# Shaping a minibinder against a Burkholderiales alpha/beta hydrolase

Picture a helix near the end of a protein chain, with a short tail beyond it and beta strands alongside. That was the surface our 74-residue minibinder covered on its target, an alpha/beta hydrolase from Burkholderiales.

Here is the target: MALRTLSDYRVLVVPGLHDSGPEHWQTRWQRLYPAFERVRQDHWDRPDLPRWSARLDQVRAADARPTLLVAHSFGCLTSAHSLADHAHGVAGVLFVAPADPEKFHVVDALPHDHLPCPSIMIASDTDPWMSASSAALWAKRWGSSFINGGDLGHINSESRLGDWLFGQSQLQALVGLAL

And here is the starting binder: MESFEEKLKKEFKKEAKFLLKIIKDDDEAKDALLKIYNKIIKKYEKEGEENQEKFFEKALKIFLEFMNEVLRRK

Co-folded model of the target and the binder:
């Protein structure tokens, strides 16, 4: 039997700029699932992709369990960059409201091919920082299953998602993809 | 009277039936099942259980049953 559940995975929460405050869905999920771990950056206001990726690489290397990444905004770019350099150990990625690589001048630093594991990307029609159509293009490049979440803003604390049951259902569906 | 879980399973089976016969690549089949899952969620979310938690629980259970079928067809 090759079935796995979410508890069989190490789950890494990968926030974007300014970390994720107490009402952010990532933080709410860590309260619901205390085993989820947050990847911590030294400077949450400095979007330095190589440094952020190096930190993620370090955290990933500390535990050999199969790992799921749960990323938001600039954390999505961090996760993709880390996976392109070091594929081993990551069973899947949930990308939420990815930051625009053009605006951060990191297009050339990101993978332009299928990622080495399954992924789901959720974007928003009303994201002021990244159009849904641009996010869909990156999902196609990465081989992510793409979901337009509709009117969700930047899918952060201001989106007022509560525990975001739809998002949790996608994380659980990602476990199915990773089988 | 047909239970909501039976209705979801019937609808998922209807959508998945031909795709699983045709699509032999496991990754492609898994992606197709996820698309069906999300289509069904969108269609039935307002009609489902009294609370969203039970709706998503039932929909996910059915989705994972079909993902398991992909694993076993090898």
């Amino acid at each position: 039997m090759a079935l796995r559940t979410l508890s069989d995975y190490r789950v890494l929460v990968v926030p974007g700029l300014h970390d994720s405050g107490p009402e952010h869905w990532q933080t709410r999920w860590q309260r619901l699932y205390p085993a989820f771990e947050r990847v911590r950056q030294d400077h949450w206001d400095r979007p330095d992709l190589p440094r952020w990726s190096a930190r993620l690489d370090q955290v990933r290397a500390a535990d050999a369990r199969p790992t799921l990444l749960v990323a938001h905004s600039f954390g999505c770019l961090t996760s993709a960059h880390s996976l392109a350099d070091h594929a081993h150990g990551v069973a899947g990625v949930l990308f939420v409201a990815p930051a625009d690589p053009e605006k951060f001048h990191v297009v050339d630093a990101l993978p332009h091919d299928h990622l080495p594991c399954p992924s789901i990307m959720i974007a928003s029609d009303t994201d002021p920082w990244m159009s849904a159509s641009s996010a869909a293009l990156w999902a196609k490049r990465w081989g992510s299953s793409f979901i337009n979440g509709g009117d969700l803003g930047h899918i952060n604390s201001e989106s007022r998602l509560g525990d975001w049951l739809f998002g949790q259902s996608q994380l659980q569906a990602l476990v199915g993809l990773a089988l | 009277m047909e239970s909501f879980e039976e209705k979801l399973k019937k609808e998922f089976k209807k959508e998945a039936k031909f795709l699983l016969k045709i699509i032999k690549d496991d990754d492609e089949a898994k992606d197709a099942l996820l698309k069906i899952y999300n289509k069904i969620i969108k269609k039935y979310e307002k009609e489902g259980e009294e609370n969203q938690e039970k709706f998503f629980e039932k929909a996910l259970k059915i989705f994972l049953e079909f993902m398991n079928e992909v694993l076993r067809r090898k």

The binder faced the target with its second and third helices. A script chose the replacements, always applying them to the best design so far, which I'll call the baseline. All the structures and binding outcomes I describe were computed, and none was measured.

## 1. M67N

We begin in the binder's third helix with M67N. Met67 rested against the target's Gly176 and Leu177.

The modelled interaction got weaker, and the baseline stood. Asn67 hydrogen-bonded to the backbone of target Gly176. Elsewhere, binder Asn38 met target Ile147, while binder Leu71 left target Leu179. The new hydrogen bond probably did not repay the lost nonpolar packing.

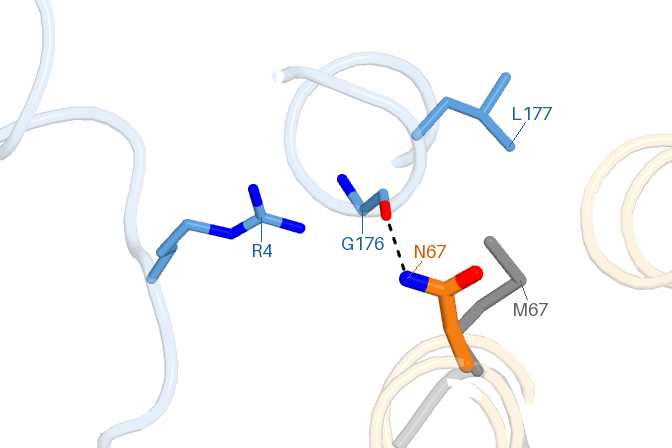
M67N, with the old side chain in gray, the new one in orange, and target residues Arg4, Gly176 and Leu177 in blue. These views use one predicted model apiece and draw its polar contacts as dashes; the text goes by what most predictions agree on, which may be fewer bonds.

## 2. N38R, E53A and N68D

This design combined N38R, E53A and N68D. Asn38, in the second helix, hydrogen-bonded to target Gln170. In the third, Glu53 grazed target Leu165 and Asn68 leaned on target Leu3.

The design was predicted to bind far more weakly and was dropped. It could not be placed reliably on the target, and this result alone could not tell us which replacement was responsible.

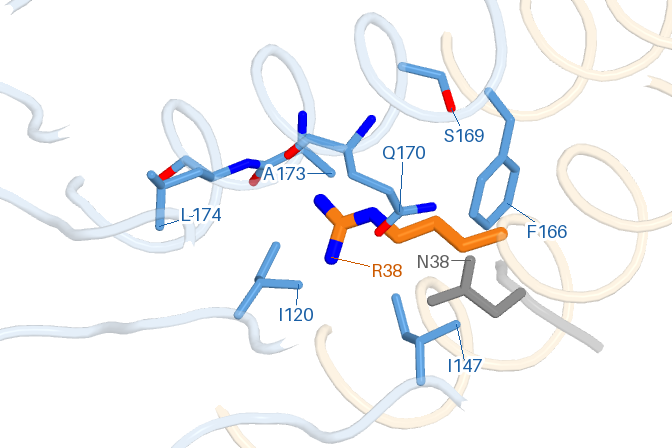
N38R laid onto the baseline pose, near target Ile147, Phe166 and Gln170.

## 3. L60E

L60E put an acid in the third helix, where Leu60 lay against target Gln172.

The modelled interaction became much weaker, so leucine stayed. No trustworthy complex emerged, but a plausible reason is the cost of taking a charged group out of water and into a packed interface.

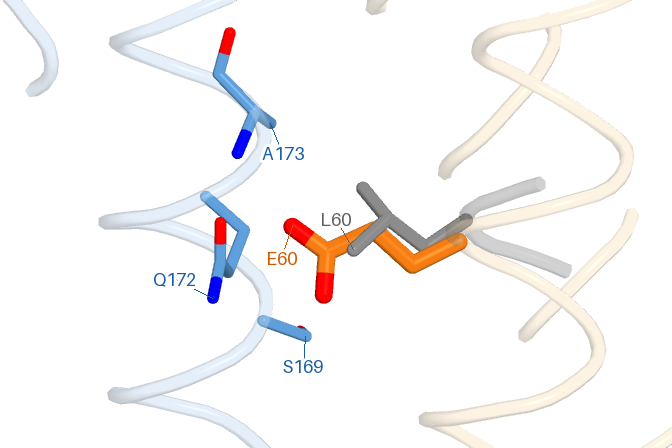
L60E laid onto the baseline pose, beside target Ser169, Gln172 and Ala173.

## 4. L34G

In the second helix, L34G removed the side chain that met Ile120 on a target strand.

Predicted binding was far weaker, with no dependable arrangement of the chains, and Leu34 was retained. Glycine likely left a hydrophobic gap, and its flexibility may also have loosened the helix.

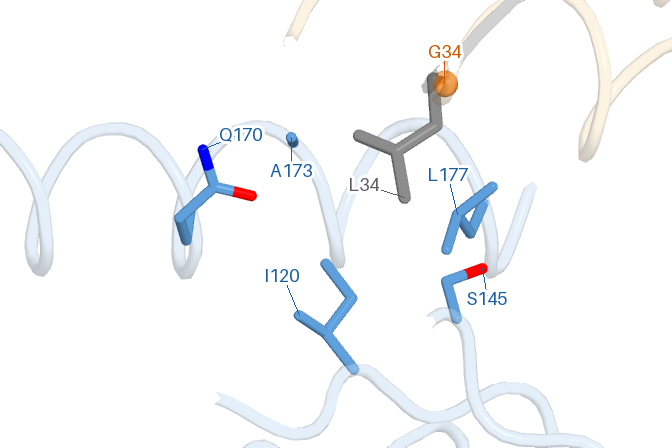
L34G laid onto the baseline pose, near target Ile120, Ala173 and Leu177.

## 5. Y37M

One turn along, Y37M replaced a tyrosine that sat against target Ala173.

This design was predicted to bind much more weakly and was discarded. Its position on the target was uncertain. Perhaps a flexible methionine could not supply the broad, rigid face of an aromatic ring.

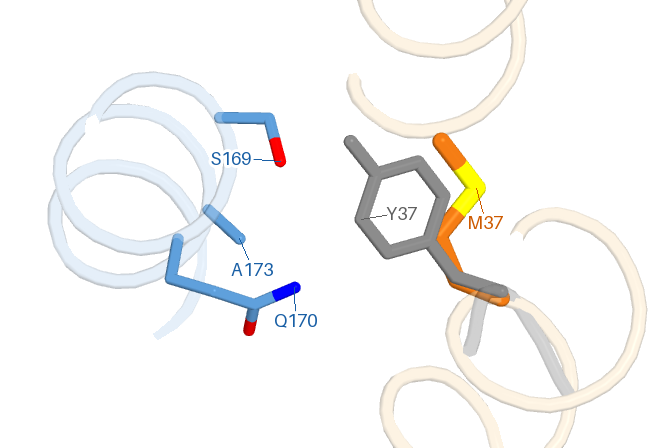
Y37M laid onto the baseline pose, beside target Ser169, Gln170 and Ala173.

## 6. L64F

Now consider L64F, in the third helix. Leu64 only brushed target Gly176.

The modelled interaction got stronger, and this design became the baseline. Phe64 contacted the target's Leu3, Gln172 and Gly176. Glycine leaves an open patch on a helix surface, and the larger ring probably covered it more fully than leucine had.

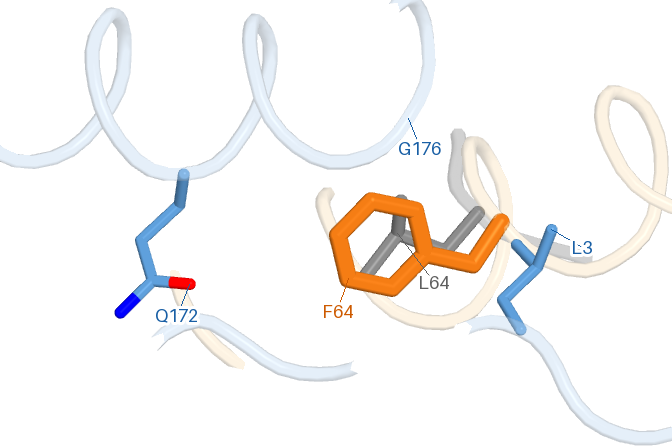
L64F with target Leu3, Gln172 and Gly176.

## 7. K30D, L71F and R72L

Next came K30D in the second helix, with L71F and R72L in the third. In this baseline, Lys30 touched target Leu177 and Leu71 touched target Leu3, while Arg72 had no consistent partner.

The combination was predicted to bind far more weakly, and none of it was kept. No reliable complex was available to inspect. An acid near the target's C-terminus, a crowded ring or an exposed leucine could each have contributed.

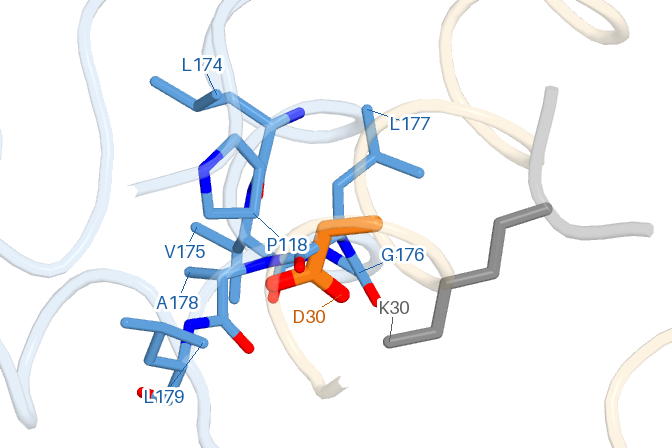
K30D laid onto the baseline pose, near target Leu177, Ala178 and Leu179.

## 8. N38V

N38V exchanged the binder's amide, hydrogen-bonded to target Gln170, for a branched hydrocarbon.

The modelled interaction weakened sharply, leaving the baseline as it was. The binder found no convincing placement. Valine has neither asparagine's shape nor its polar groups, and this site may have needed both.

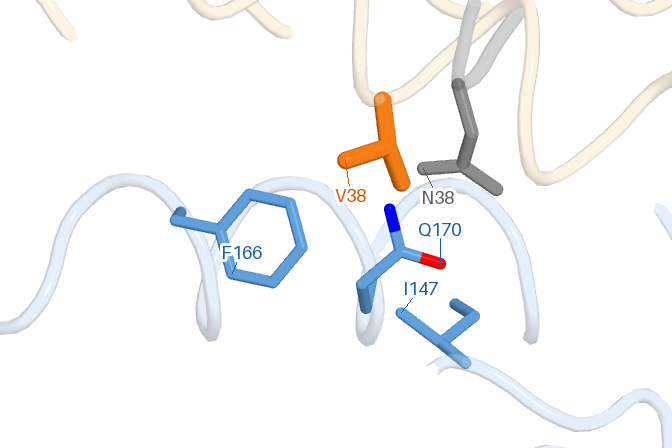
N38V with target Ile147, Phe166 and Gln170.

## 9. N68Q

N68Q lengthened a third-helix side chain by one carbon. Asn68 made only glancing contact with the target's Met1 and Leu3.

The design was predicted to bind more tightly, so the replacement was carried forward. Gln68 settled against target Leu3, suggesting that extra reach helped while the polar tip remained acceptable.

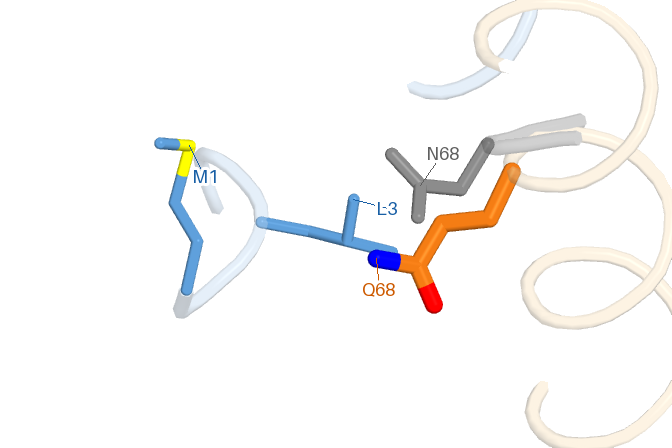
N68Q with target Met1 and Leu3.

## 10. D31K

D31K reversed a charge in the second helix, where Asp31 hydrogen-bonded to Ser145 on a target strand.

A stronger modelled interaction made this the new baseline. Lys31 hydrogen-bonded to the backbone of Gly143 in a target loop, and binder Gln52 gained contact with target Leu165. Lysine's length and ability to donate a hydrogen bond plausibly suited that loop's backbone carbonyl.

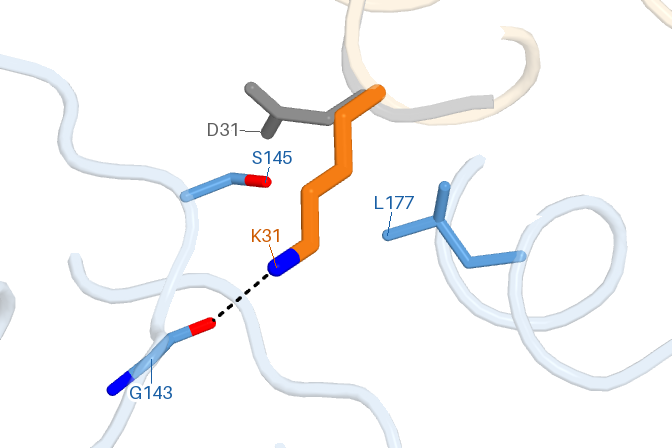
D31K with target Gly143, Ser145 and Leu177.

## 11. N38D

With N38D, the binder's hydrogen-bonding partner for target Gln170 kept nearly the same shape but acquired a negative charge.

Binding was predicted to be much weaker, and asparagine remained. The complex was too uncertain to interpret. Shape alone was apparently insufficient, perhaps because aspartate lacks the amide's hydrogen-bond donor and is costly to bury.

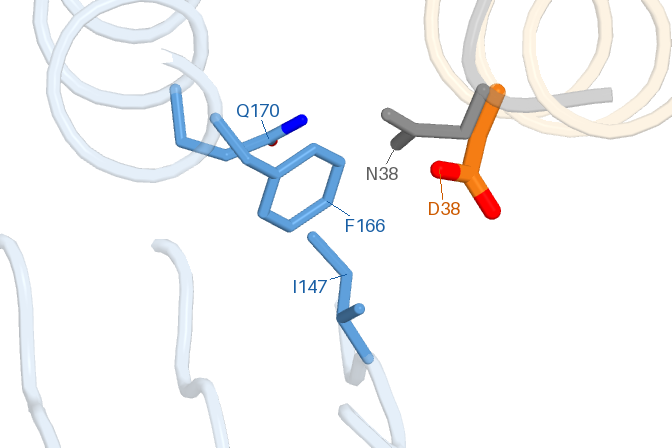
N38D laid onto the baseline pose, beside target Ile147, Phe166 and Gln170.

## 12. L71R

Near the end of the third helix, L71R replaced a leucine then resting on target Leu179.

The modelled interaction got weaker, so the baseline held. Arg71 lay against target Met1 instead. Binder Tyr37 traded its hydrogen bond to target Ser169 for contact with target Ala173, and binder Phe63 reached target Gly176. The binder's Lys30 and Gln52 lost their packing against the target's Leu177 and Leu165, respectively. Giving up the leucine pairing may have unsettled the wider interface.

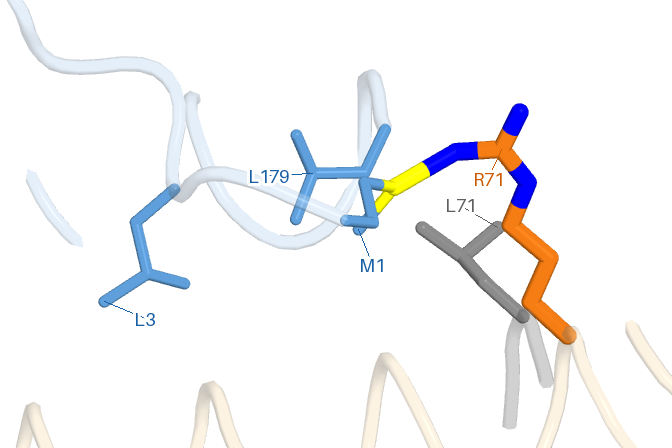
L71R with target Met1, Leu3 and Leu179.

## 13. N38R

Here N38R appeared alone, putting a long, positive side chain where Asn38 bonded to target Gln170.

The design was predicted to bind far more weakly and was set aside, with no credible bound structure. Arginine was probably too large for the site. This replacement might have been enough to explain design 2, though that did not clear its companions there.

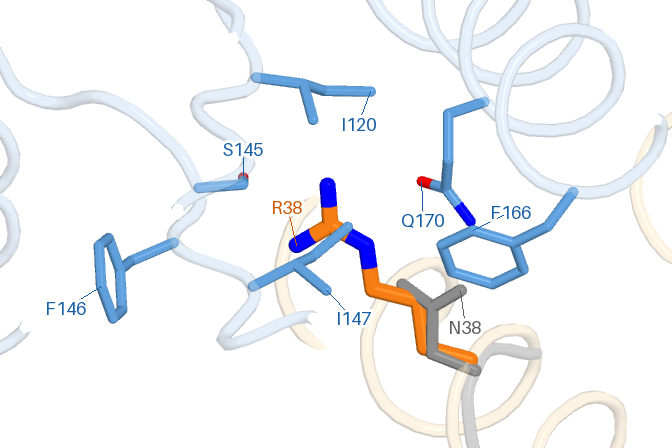
N38R laid onto the baseline pose, near target Ile120, Ile147, Phe166 and Gln170.

## 14. N38H

N38H offered a polar ring in place of the same amide that bonded to target Gln170.

The modelled interaction was much weaker, and Asn38 stayed. Yet His38 kept a hydrogen bond to target Gln170 and also touched target Ile147. Binder Tyr37 shifted its hydrogen bond to the backbone of target Ser169 and met target Ala173, while binder Lys42 reached target Phe166. Binder Lys30, however, lost its hold on the target's Leu177 and Leu179.

Notice that preserving the hydrogen bond was not enough. The bulkier ring may have shifted the binder, although these contacts did not fully explain so large a loss.

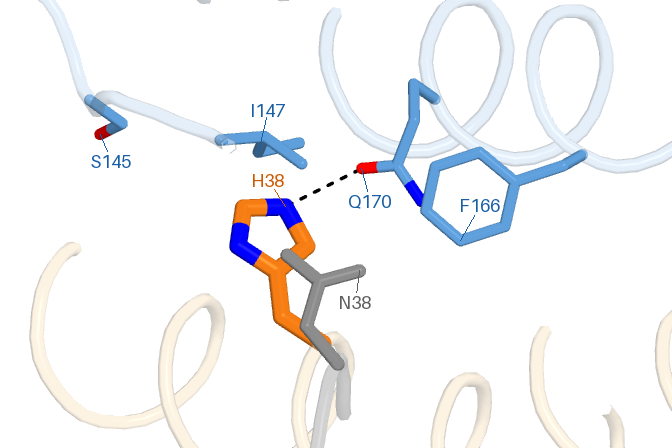
N38H with target Ser145, Ile147, Phe166 and Gln170.

## 15. Y37F, K42F and M67V

This design joined Y37F and K42F in the second helix with M67V in the third. Tyr37 hydrogen-bonded to target Ser169, Lys42 had no lasting target contact, and Met67 lay on target Gly176.

Together they were predicted to bind more tightly, and all three entered the baseline. Phe37 pressed against target Ser169, Phe42 bridged the target's Ile147 and Phe166, and Val67 skimmed the target's Gly176 and Leu179. Binder Lys30 gained a hydrogen bond to the backbone of target Leu177. The new hydrophobic bridge is a tempting explanation, but none of these replacements was tested alone.

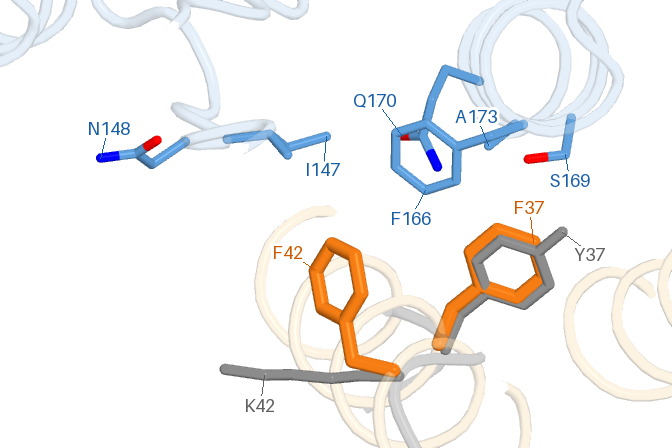
Y37F and K42F with target Ile147, Phe166, Ser169 and Ala173.

## 16. F56L

F56L put a smaller hydrophobic residue in the third helix, where Phe56 contacted the target's Leu165, Phe166 and Ser169.

The modelled interaction was essentially unchanged, and the baseline kept phenylalanine. Leu56 still met the target's Leu165 and Ser169, though not Phe166. It apparently preserved enough of the packing.

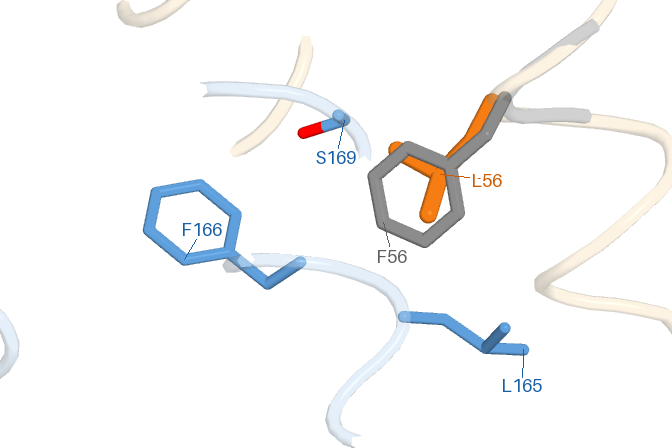
F56L with target Leu165, Phe166 and Ser169.

## 17. L19R

L19R introduced a charge into the binder's first helix, where Leu19 made no regular contact with the target.

Predicted binding stayed about the same, and the replacement was not adopted. Arg19 found no consistent partner either, which probably explains the indifference.

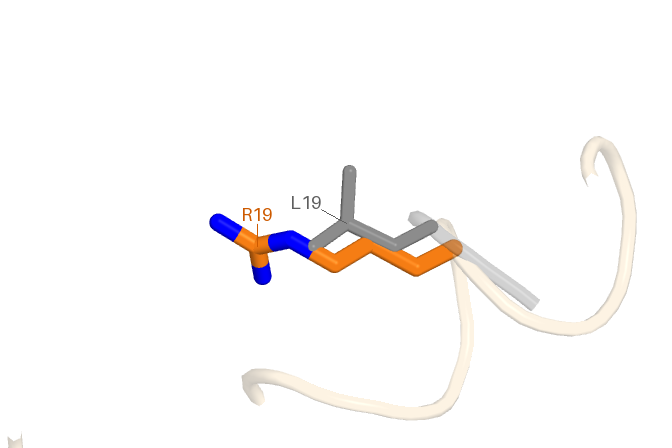
L19R, with no target residue close enough to be drawn.

## What the target wanted from a binder

The best design overall was design 15, carrying D31K, Y37F, K42F, L64F, M67V and N68Q. It was predicted to bind far more tightly than the starting binder, with a confidently modelled interface.

Here is its sequence: MESFEEKLKKEFKKEAKFLLKIIKDDDEAKKALLKIFNKIIFKYEKEGEENQEKFFEKALKIFFEFVQEVLRRK

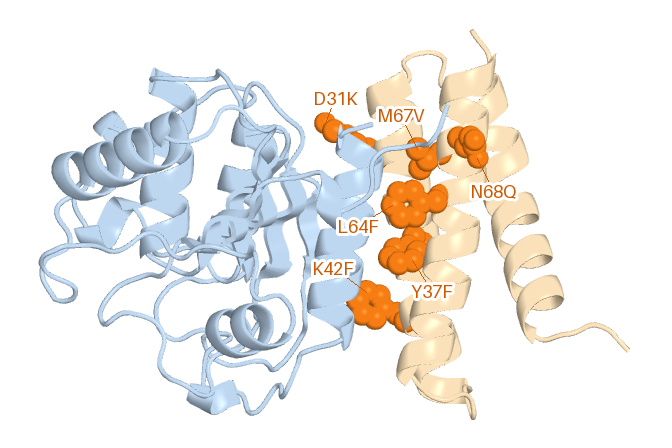
The whole final complex, with the target in pale blue, the binder in pale orange, and side chains that differ from the start as orange spheres.

So what should you take away? The predictions favored a hydrophobic face along the target's last helix. On the binder's third helix, that meant Leu60 against target Gln172, Phe64 over target Gly176, and either phenylalanine or leucine at position 56. On the second, it meant Leu34 against the target's Ile120 and Leu177, and an aromatic ring at position 37. Binder Phe37, Phe42 and Val67 were supported only as a group. Binder Ile41 and Phe63 also lined the interface but were never varied.

The most exacting polar position tested was binder Asn38, paired with target Gln170, where valine, aspartate, arginine and histidine all greatly weakened predicted binding. Around the edges, the predictions favored binder Lys31 reaching the backbone of target Gly143, binder Gln68 against target Leu3, and binder Leu71 against target Leu179. Binder Lys30 held target Leu177, though it was never changed alone.

Finally, the predictions argued against a binder with glycine at 34, methionine at 37, glutamate at 60, asparagine at 67 or arginine at 71. They favored preserving the nonpolar core and its asparagine, then extending side chains toward target surface just within reach.